An arginine on one strand of the target, a cupin domain-containing protein from Nannocystis, meets four residues of the starting nanobody. Its side chain offers both a charged tip for pairing and a hydrocarbon stem for packing.

Target sequence: MKIGHGPPSQRQDLFGGHGEVLVWDLLAGQSAPPFTSVLSCVLAAGGHVGRHVQQRDSEIVIGLTGCGEAIVDGRVLPFGPGSVVFLPFRSSLELRNERTDAPLRYLIVKATPAGESSATG

Starting nanobody: DVQLVESGGGLVQPGGSLRLSCAASGRNFRDRTYGWFRQAPGKAREFVVAIDQFGFAEDAVSLEGRFTISRDNAKNTVYLQINSLRPEDTAVYYCASLILTRSMRPTTEESYKYWGQGTLVTVSS

Folding the sequences together gives this model.
């Protein structure tokens, strides 16, 4: 699977935010433990992914293009090409696209916590 | 069509923990959103937590993070972990499923098309 290949799924106002998020599933149904998700995402111009808390899996968010902010446990960090944000269990994340004229593109990797790779919950 | 079978309910002491399972059958497990709802005696059914096909999860704020959802796509199973159990958590817990569209919210009970028959959780005083 290649980034941007095929039709995305769409979400509107994700986590109580604003604007459209396009999502591609890069695992494409494959099993790849300990990874539970590998996603490519596009947050529309001026968009906002609302604050949400990691349930079980750890998450890494990697900036590809665009310019915005990641709010991690209340701390505002610049987020753009080459940014890497690590979110362990119970960490919160919010994303803001600061550009009104360009999308914010990023990757998400989710993995089971250490010691739980063969079990769920 | 989808069939959902909950298990793992029972009697627990306050402060304890319990894990509920929801075995899903039918097509397209990986593409579906799953939610947990609960209904206490004499009350309306209420949203607890949901997880979509991407692992995006949302819980009811009033439950203070005590309820955690996960899914295992290889086993076609969704789990609800309940921690720090309180007597007010006594309820029948239902697993439910929908295919989430662009404008739907997974918190809205009326969006869910398929429902299990529920599993009773009783928290002794």

Numbering runs sequentially along each chain, without an antibody scheme. The arginine is target Arg11, approached by the binder's CDR2 and CDR3 loops. All structures and effects here come from comparing computed models, and none is measured. Each round mutates the baseline, the best design so far.

## Round 1: D52Q and F54E

In CDR2, Asp52 forms a salt bridge with target Arg11, while Phe54 lies against target Ser9, Arg11, Val23 and Leu39. The model says that D52Q with F54E greatly weakens the interface, so the baseline stands. No reliable binding geometry emerges. Losing the charge pair or putting a carboxylate among nonpolar residues could each be responsible.

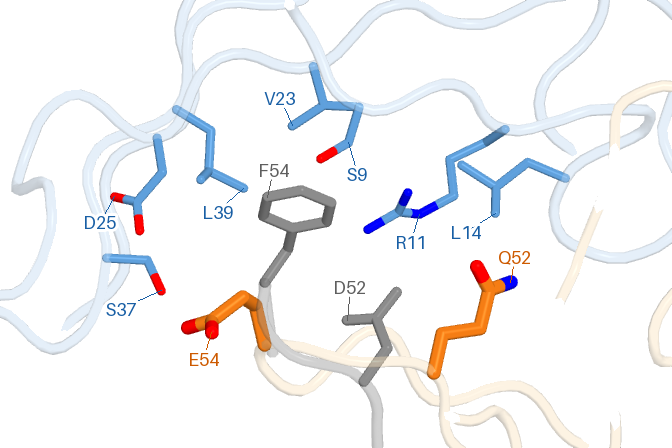
D52Q and F54E near target Ser9, Arg11, Val23 and Leu39, with old side chains gray, new ones orange and target residues blue. Only one of the repeated predictions is pictured each time, with dashes for its possible hydrogen bonds; the description keeps to bonds found in a majority of the models.

## Round 2: D52Y

D52Y alone swaps the aspartate paired with target Arg11 for a large, neutral ring. The variant's predicted engagement fades sharply, and Asp52 stays. The model cannot place this binder with confidence, perhaps because of the lost charge, the added bulk or both.

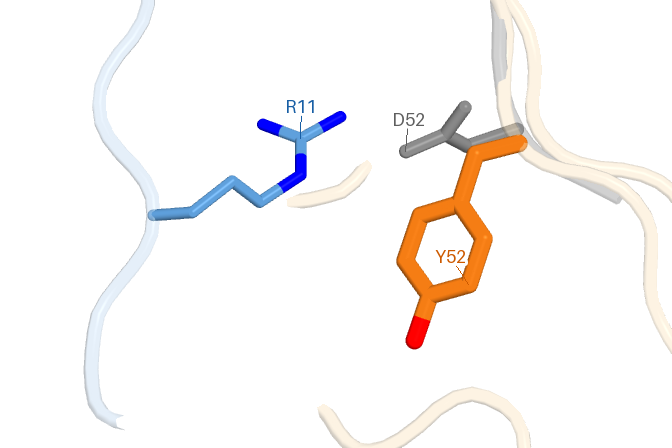
D52Y laid onto the baseline pose, beside target Arg11.

## Round 3: D52S and L100W

D52S shortens and neutralizes the same aspartate, while L100W enlarges a CDR3 leucine resting on target Arg11. This binder is predicted to bind far more weakly than the baseline and is dropped. Its placement is again uncertain. The missing charge is a plausible cause, though the tryptophan may contribute.

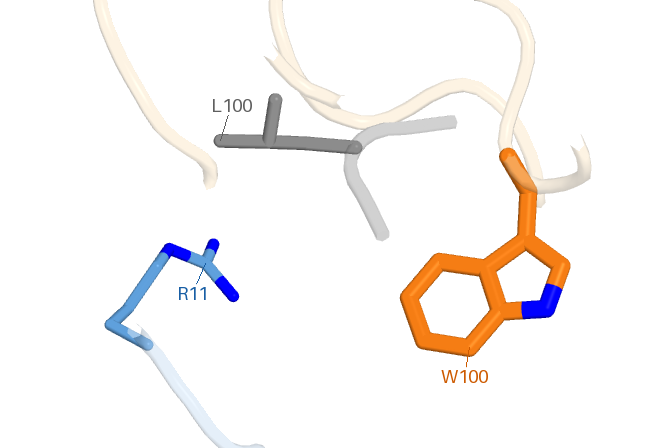
L100W laid onto the baseline pose, beside target Arg11.

## Round 4: G55H

Gly55 in CDR2 only grazes target Ser37 and Lys110. Relative to the baseline, G55H is expected to bind far better, and it is carried forward. The histidine settles against target Thr36 and Lys110, probably covering surface that glycine, with no side chain, leaves open.

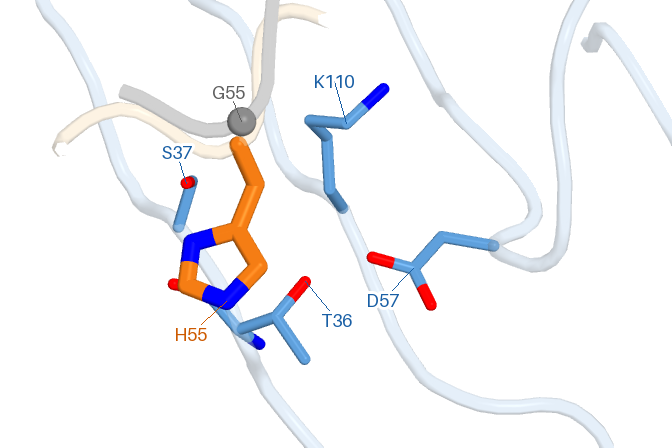
G55H with target Thr36, Ser37, Asp57 and Lys110.

## Round 5: R102K and S103T

In the current baseline, CDR3 Arg102 hydrogen-bonds to target Gln12, and its neighbor Ser103 has no stable contact. The computed verdict on R102K with S103T is a gain, and both join the baseline.

Lys102 hydrogen-bonds to and rests against target Gln10, pairs backbone to backbone with Gln12, and forms a salt bridge with Glu20. Binder Thr103 finds no steady partner. Lysine may fit this polar patch better, but arginine also reaches Gln10 and Glu20 in the starting model, and neither mutation is tested alone.

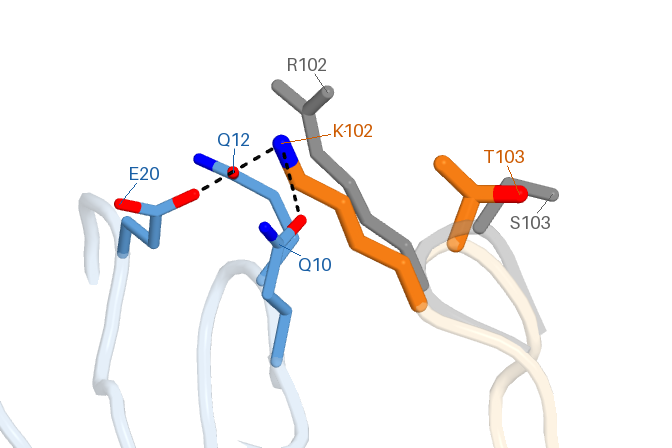
R102K and S103T with target Gln10, Gln12 and Glu20.

## Round 6: T101G

Thr101 in CDR3 makes no lasting contact with the target. With T101G in place, the binder is predicted to hold more loosely, so threonine stays. Binder Leu100 loses its packing against target Arg11, and Lys102 loses its packing against Gln10 and its backbone bond to Gln12. Glycine's flexibility probably unsettles the loop: a residue can matter by positioning its neighbors.

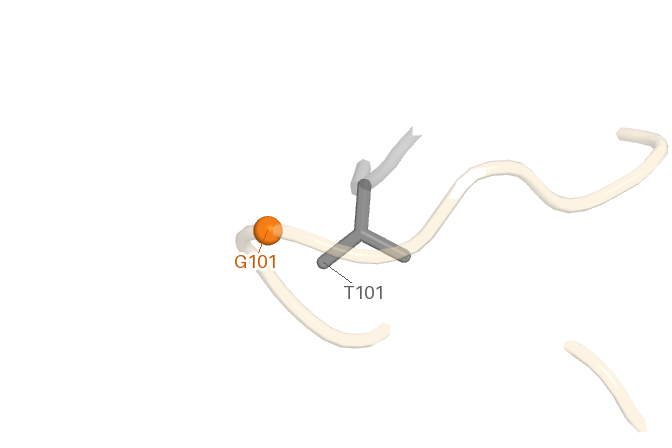
T101G, with no target residue near enough to draw.

## Round 7: R32Y, Q53K, F56W and S111N

Binder Gln53 hydrogen-bonds to target Arg11, and Phe56 sits among target Leu14, Phe15, Val23, Leu39 and Ile108. Arg32 in CDR1 and Ser111 in CDR3 lack steady contacts. The model says that the four mutations together strengthen the interface, and all are kept.

Trp56 retains the hydrophobic contacts and also reaches target Cys41. Lys53 merely brushes target Ser9, Phe54 loses its contact with Arg11, and binder Tyr32 and Asn111 remain unengaged. Better filling of the pocket by the larger ring is a reasonable explanation, although no variant isolates it.

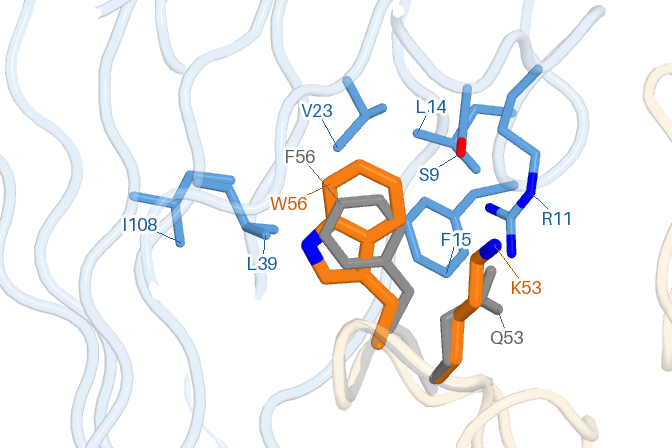
F56W and Q53K with target Ser9, Arg11, Leu14, Phe15, Val23, Leu39 and Ile108.

## Round 8: W56E

W56E replaces the ring in that hydrophobic pocket with a carboxylate. Modelled engagement falls steeply, and Trp56 remains. No dependable pose is found. Glutamate likely sacrifices broad nonpolar contact while paying to shed the water around its charge.

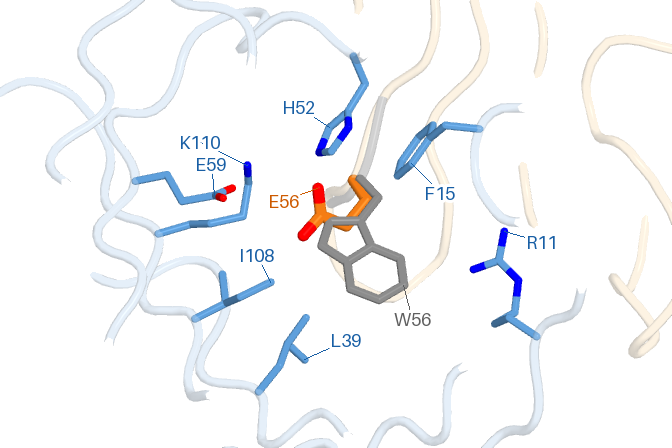
W56E with target residues including Phe15, Leu39, Glu59 and Ile108.

## Round 9: M104D

Met104 in CDR3 has no regular partner on the target. The M104D binder is predicted to bind about as strongly as the baseline, which is unchanged. Aspartate finds no partner either, and a lost contact between framework Thr68 and target Arg56 appears to cost little.

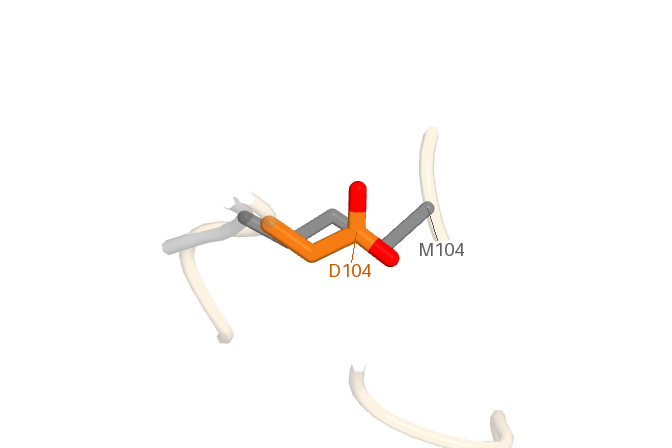
M104D, with no target residue in drawing range.

## Round 10: R105K

Arg105 in CDR3 skims target Phe15 and Gly16. Relative to the baseline, R105K is expected to bind about the same, and it is not retained. Lysine hydrogen-bonds to the backbone of target Gln12 and Asp13. Such bonds may do little more than replace bonds to water.

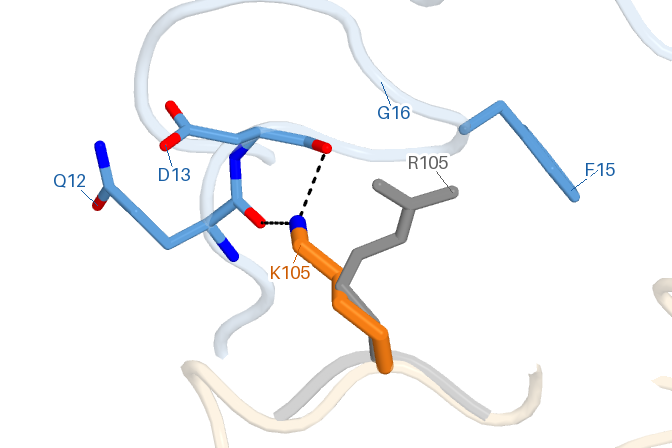
R105K with target Gln12, Asp13, Phe15 and Gly16.

## Round 11: D52S and L100I

Binder Asp52 and Leu100 both meet target Arg11, by charge and by packing respectively. The computed verdict on D52S with L100I is a large loss, and the baseline holds.

Ile100 still leans on Arg11, but Ser52 has no steady contact. Elsewhere, binder Asp59 gains a hydrogen bond to target Gln55, while binder Ile69 loses Gln55 and Arg30 loses target Gly29. Because packing survives at position 100, the missing salt bridge is the likelier cause.

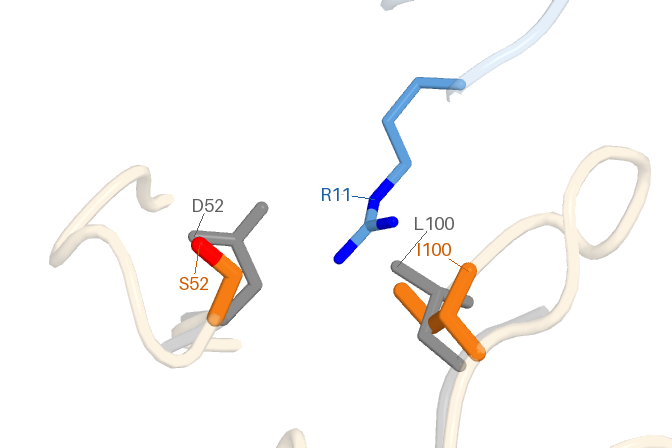
D52S and L100I around target Arg11.

## Round 12: D52E

D52E keeps the charge that pairs with target Arg11 and lengthens the side chain by one methylene. With this mutation, the modelled binder holds the target more loosely, so Asp52 is retained. The salt bridge persists, but binder Arg30 loses contact with target Gly29. The setback is milder than in variants lacking the charge, suggesting that length matters alongside charge.

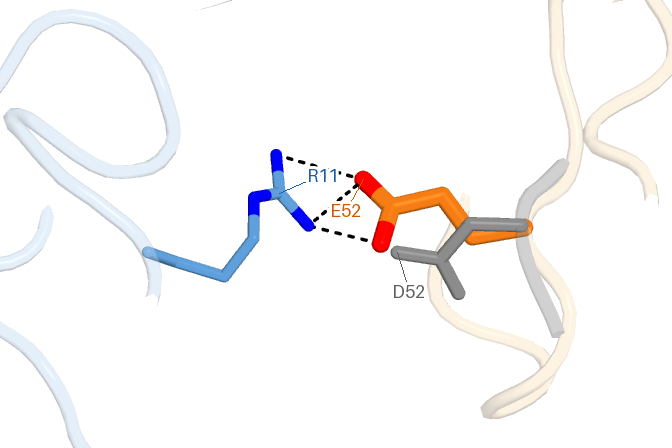
D52E beside target Arg11.

## Round 13: D31E and E109P

Neither Asp31 in CDR1 nor Glu109 in CDR3 touches the target consistently. The model says that D31E with E109P leaves the interface about as strong, and neither is kept. The new residues also lack stable contacts, which probably explains the indifference.

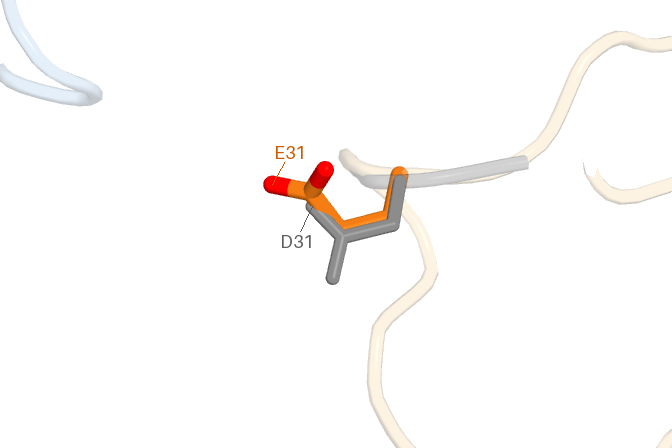
D31E, with no target residue close enough to show.

## Round 14: E109P

E109P now changes the unengaged glutamate alone. Predicted engagement remains steady, and the baseline stays. Proline makes no lasting contact, and the loop seems to tolerate its rigidity. The previous result is therefore unlikely to hide two opposing effects.

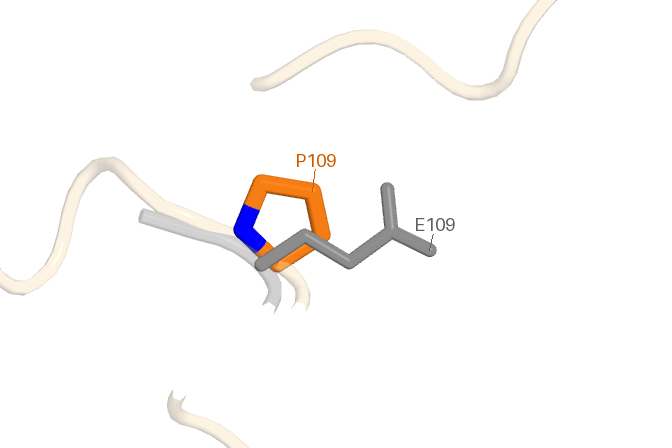
E109P, with no target residue near enough to appear.

## Round 15: W56D, A57Q, L100W and K102Y

Binder Trp56 occupies the hydrophobic pocket, Ala57 touches target Gln55, Leu100 rests on Arg11, and Lys102 spans target Gln10 to Gln12 and Glu20. With all four mutated, the binder is predicted to bind far more weakly and is set aside.

The pose shifts. Asp56 forms a salt bridge with target Lys110 but lies near the like charge of target Glu59. Tyr102 keeps only packing against Gln10, while Trp100 still meets Arg11. Binder His55 and Gln57 gain hydrogen bonds, yet Phe54 leaves target Ser9 and Val23. The new polar contacts apparently cannot repay the losses, though no single mutation can be blamed.

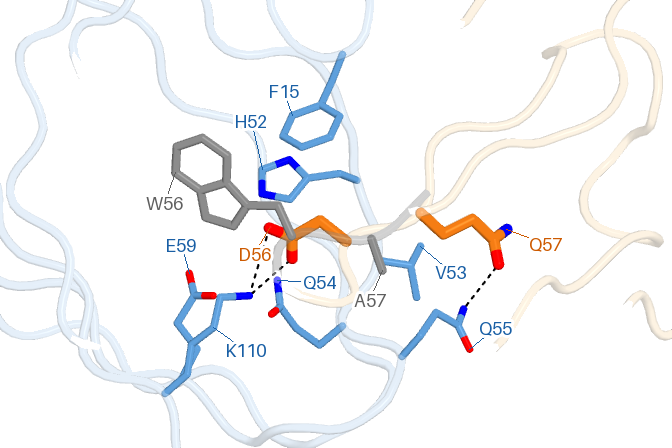
W56D and A57Q with target residues including Phe15, His52, Val53, Gln55, Glu59 and Lys110.

## Round 16: K53R, F54M, L100Y and R105D

Binder Phe54 lies against target Ser9, Val23 and Leu39, and Leu100 against Arg11, while Lys53 and Arg105 make only glancing contact. Relative to the baseline, the fourfold mutant is expected to bind far worse and is discarded. Without a trustworthy pose, contacts cannot explain the result.

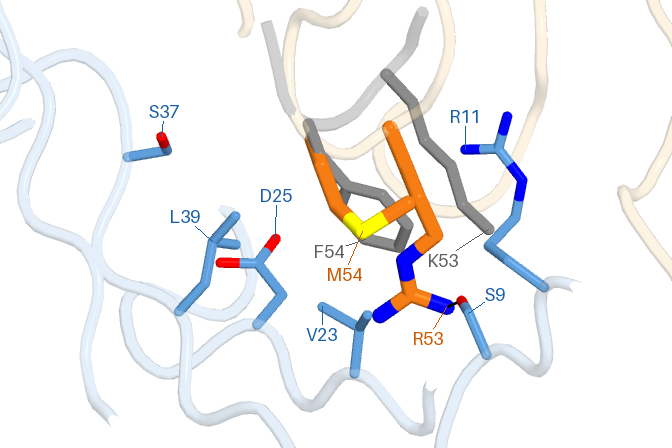
F54M and K53R with target Ser9, Arg11, Val23, Asp25, Ser37 and Leu39.

## What the target wants

The best design is the baseline from round 7, carrying R32Y, Q53K, G55H, F56W, R102K, S103T and S111N. It is predicted to bind far better than the start, with a confidently modelled interface.

Final nanobody: DVQLVESGGGLVQPGGSLRLSCAASGRNFRDYTYGWFRQAPGKAREFVVAIDKFHWAEDAVSLEGRFTISRDNAKNTVYLQINSLRPEDTAVYYCASLILTKTMRPTTEENYKYWGQGTLVTVSS

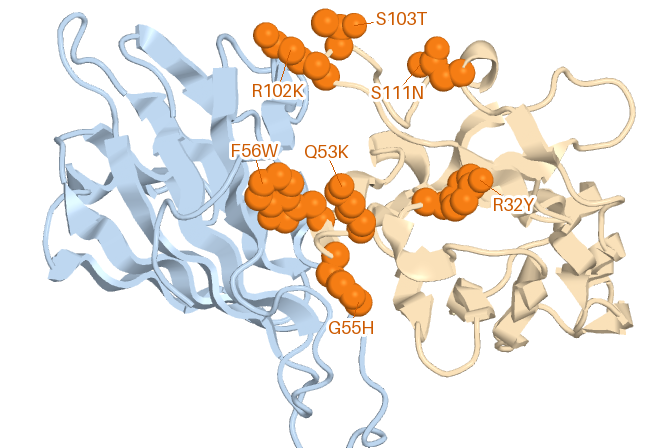
The final complex, with the target pale blue, the binder pale orange and side chains that differ from the start as orange spheres.

The predictions favor an interface centered on CDR2: a short acidic side chain at 52 for target Arg11, histidine at 55 against Thr36, Ser37 and Lys110, and aromatic rings at 54 and 56 on the hydrophobic surface around Val23 and Leu39. In CDR3, they favor leucine at 100 against Arg11, threonine at 101, probably as a brace, and lysine at 102 for target Gln10, Gln12 and Glu20. The preferences at 54, 100 and 102, and for tryptophan over phenylalanine at 56, rest on combined mutations. Framework residues 68 to 70 add contacts with target Gln55 and Arg56.

The substitutions tried at binder positions 31, 104, 105 and 109 make little predicted difference. The models disfavor neutralizing or lengthening Asp52, placing glycine at 101, and replacing the CDR2 aromatic rings with acidic side chains.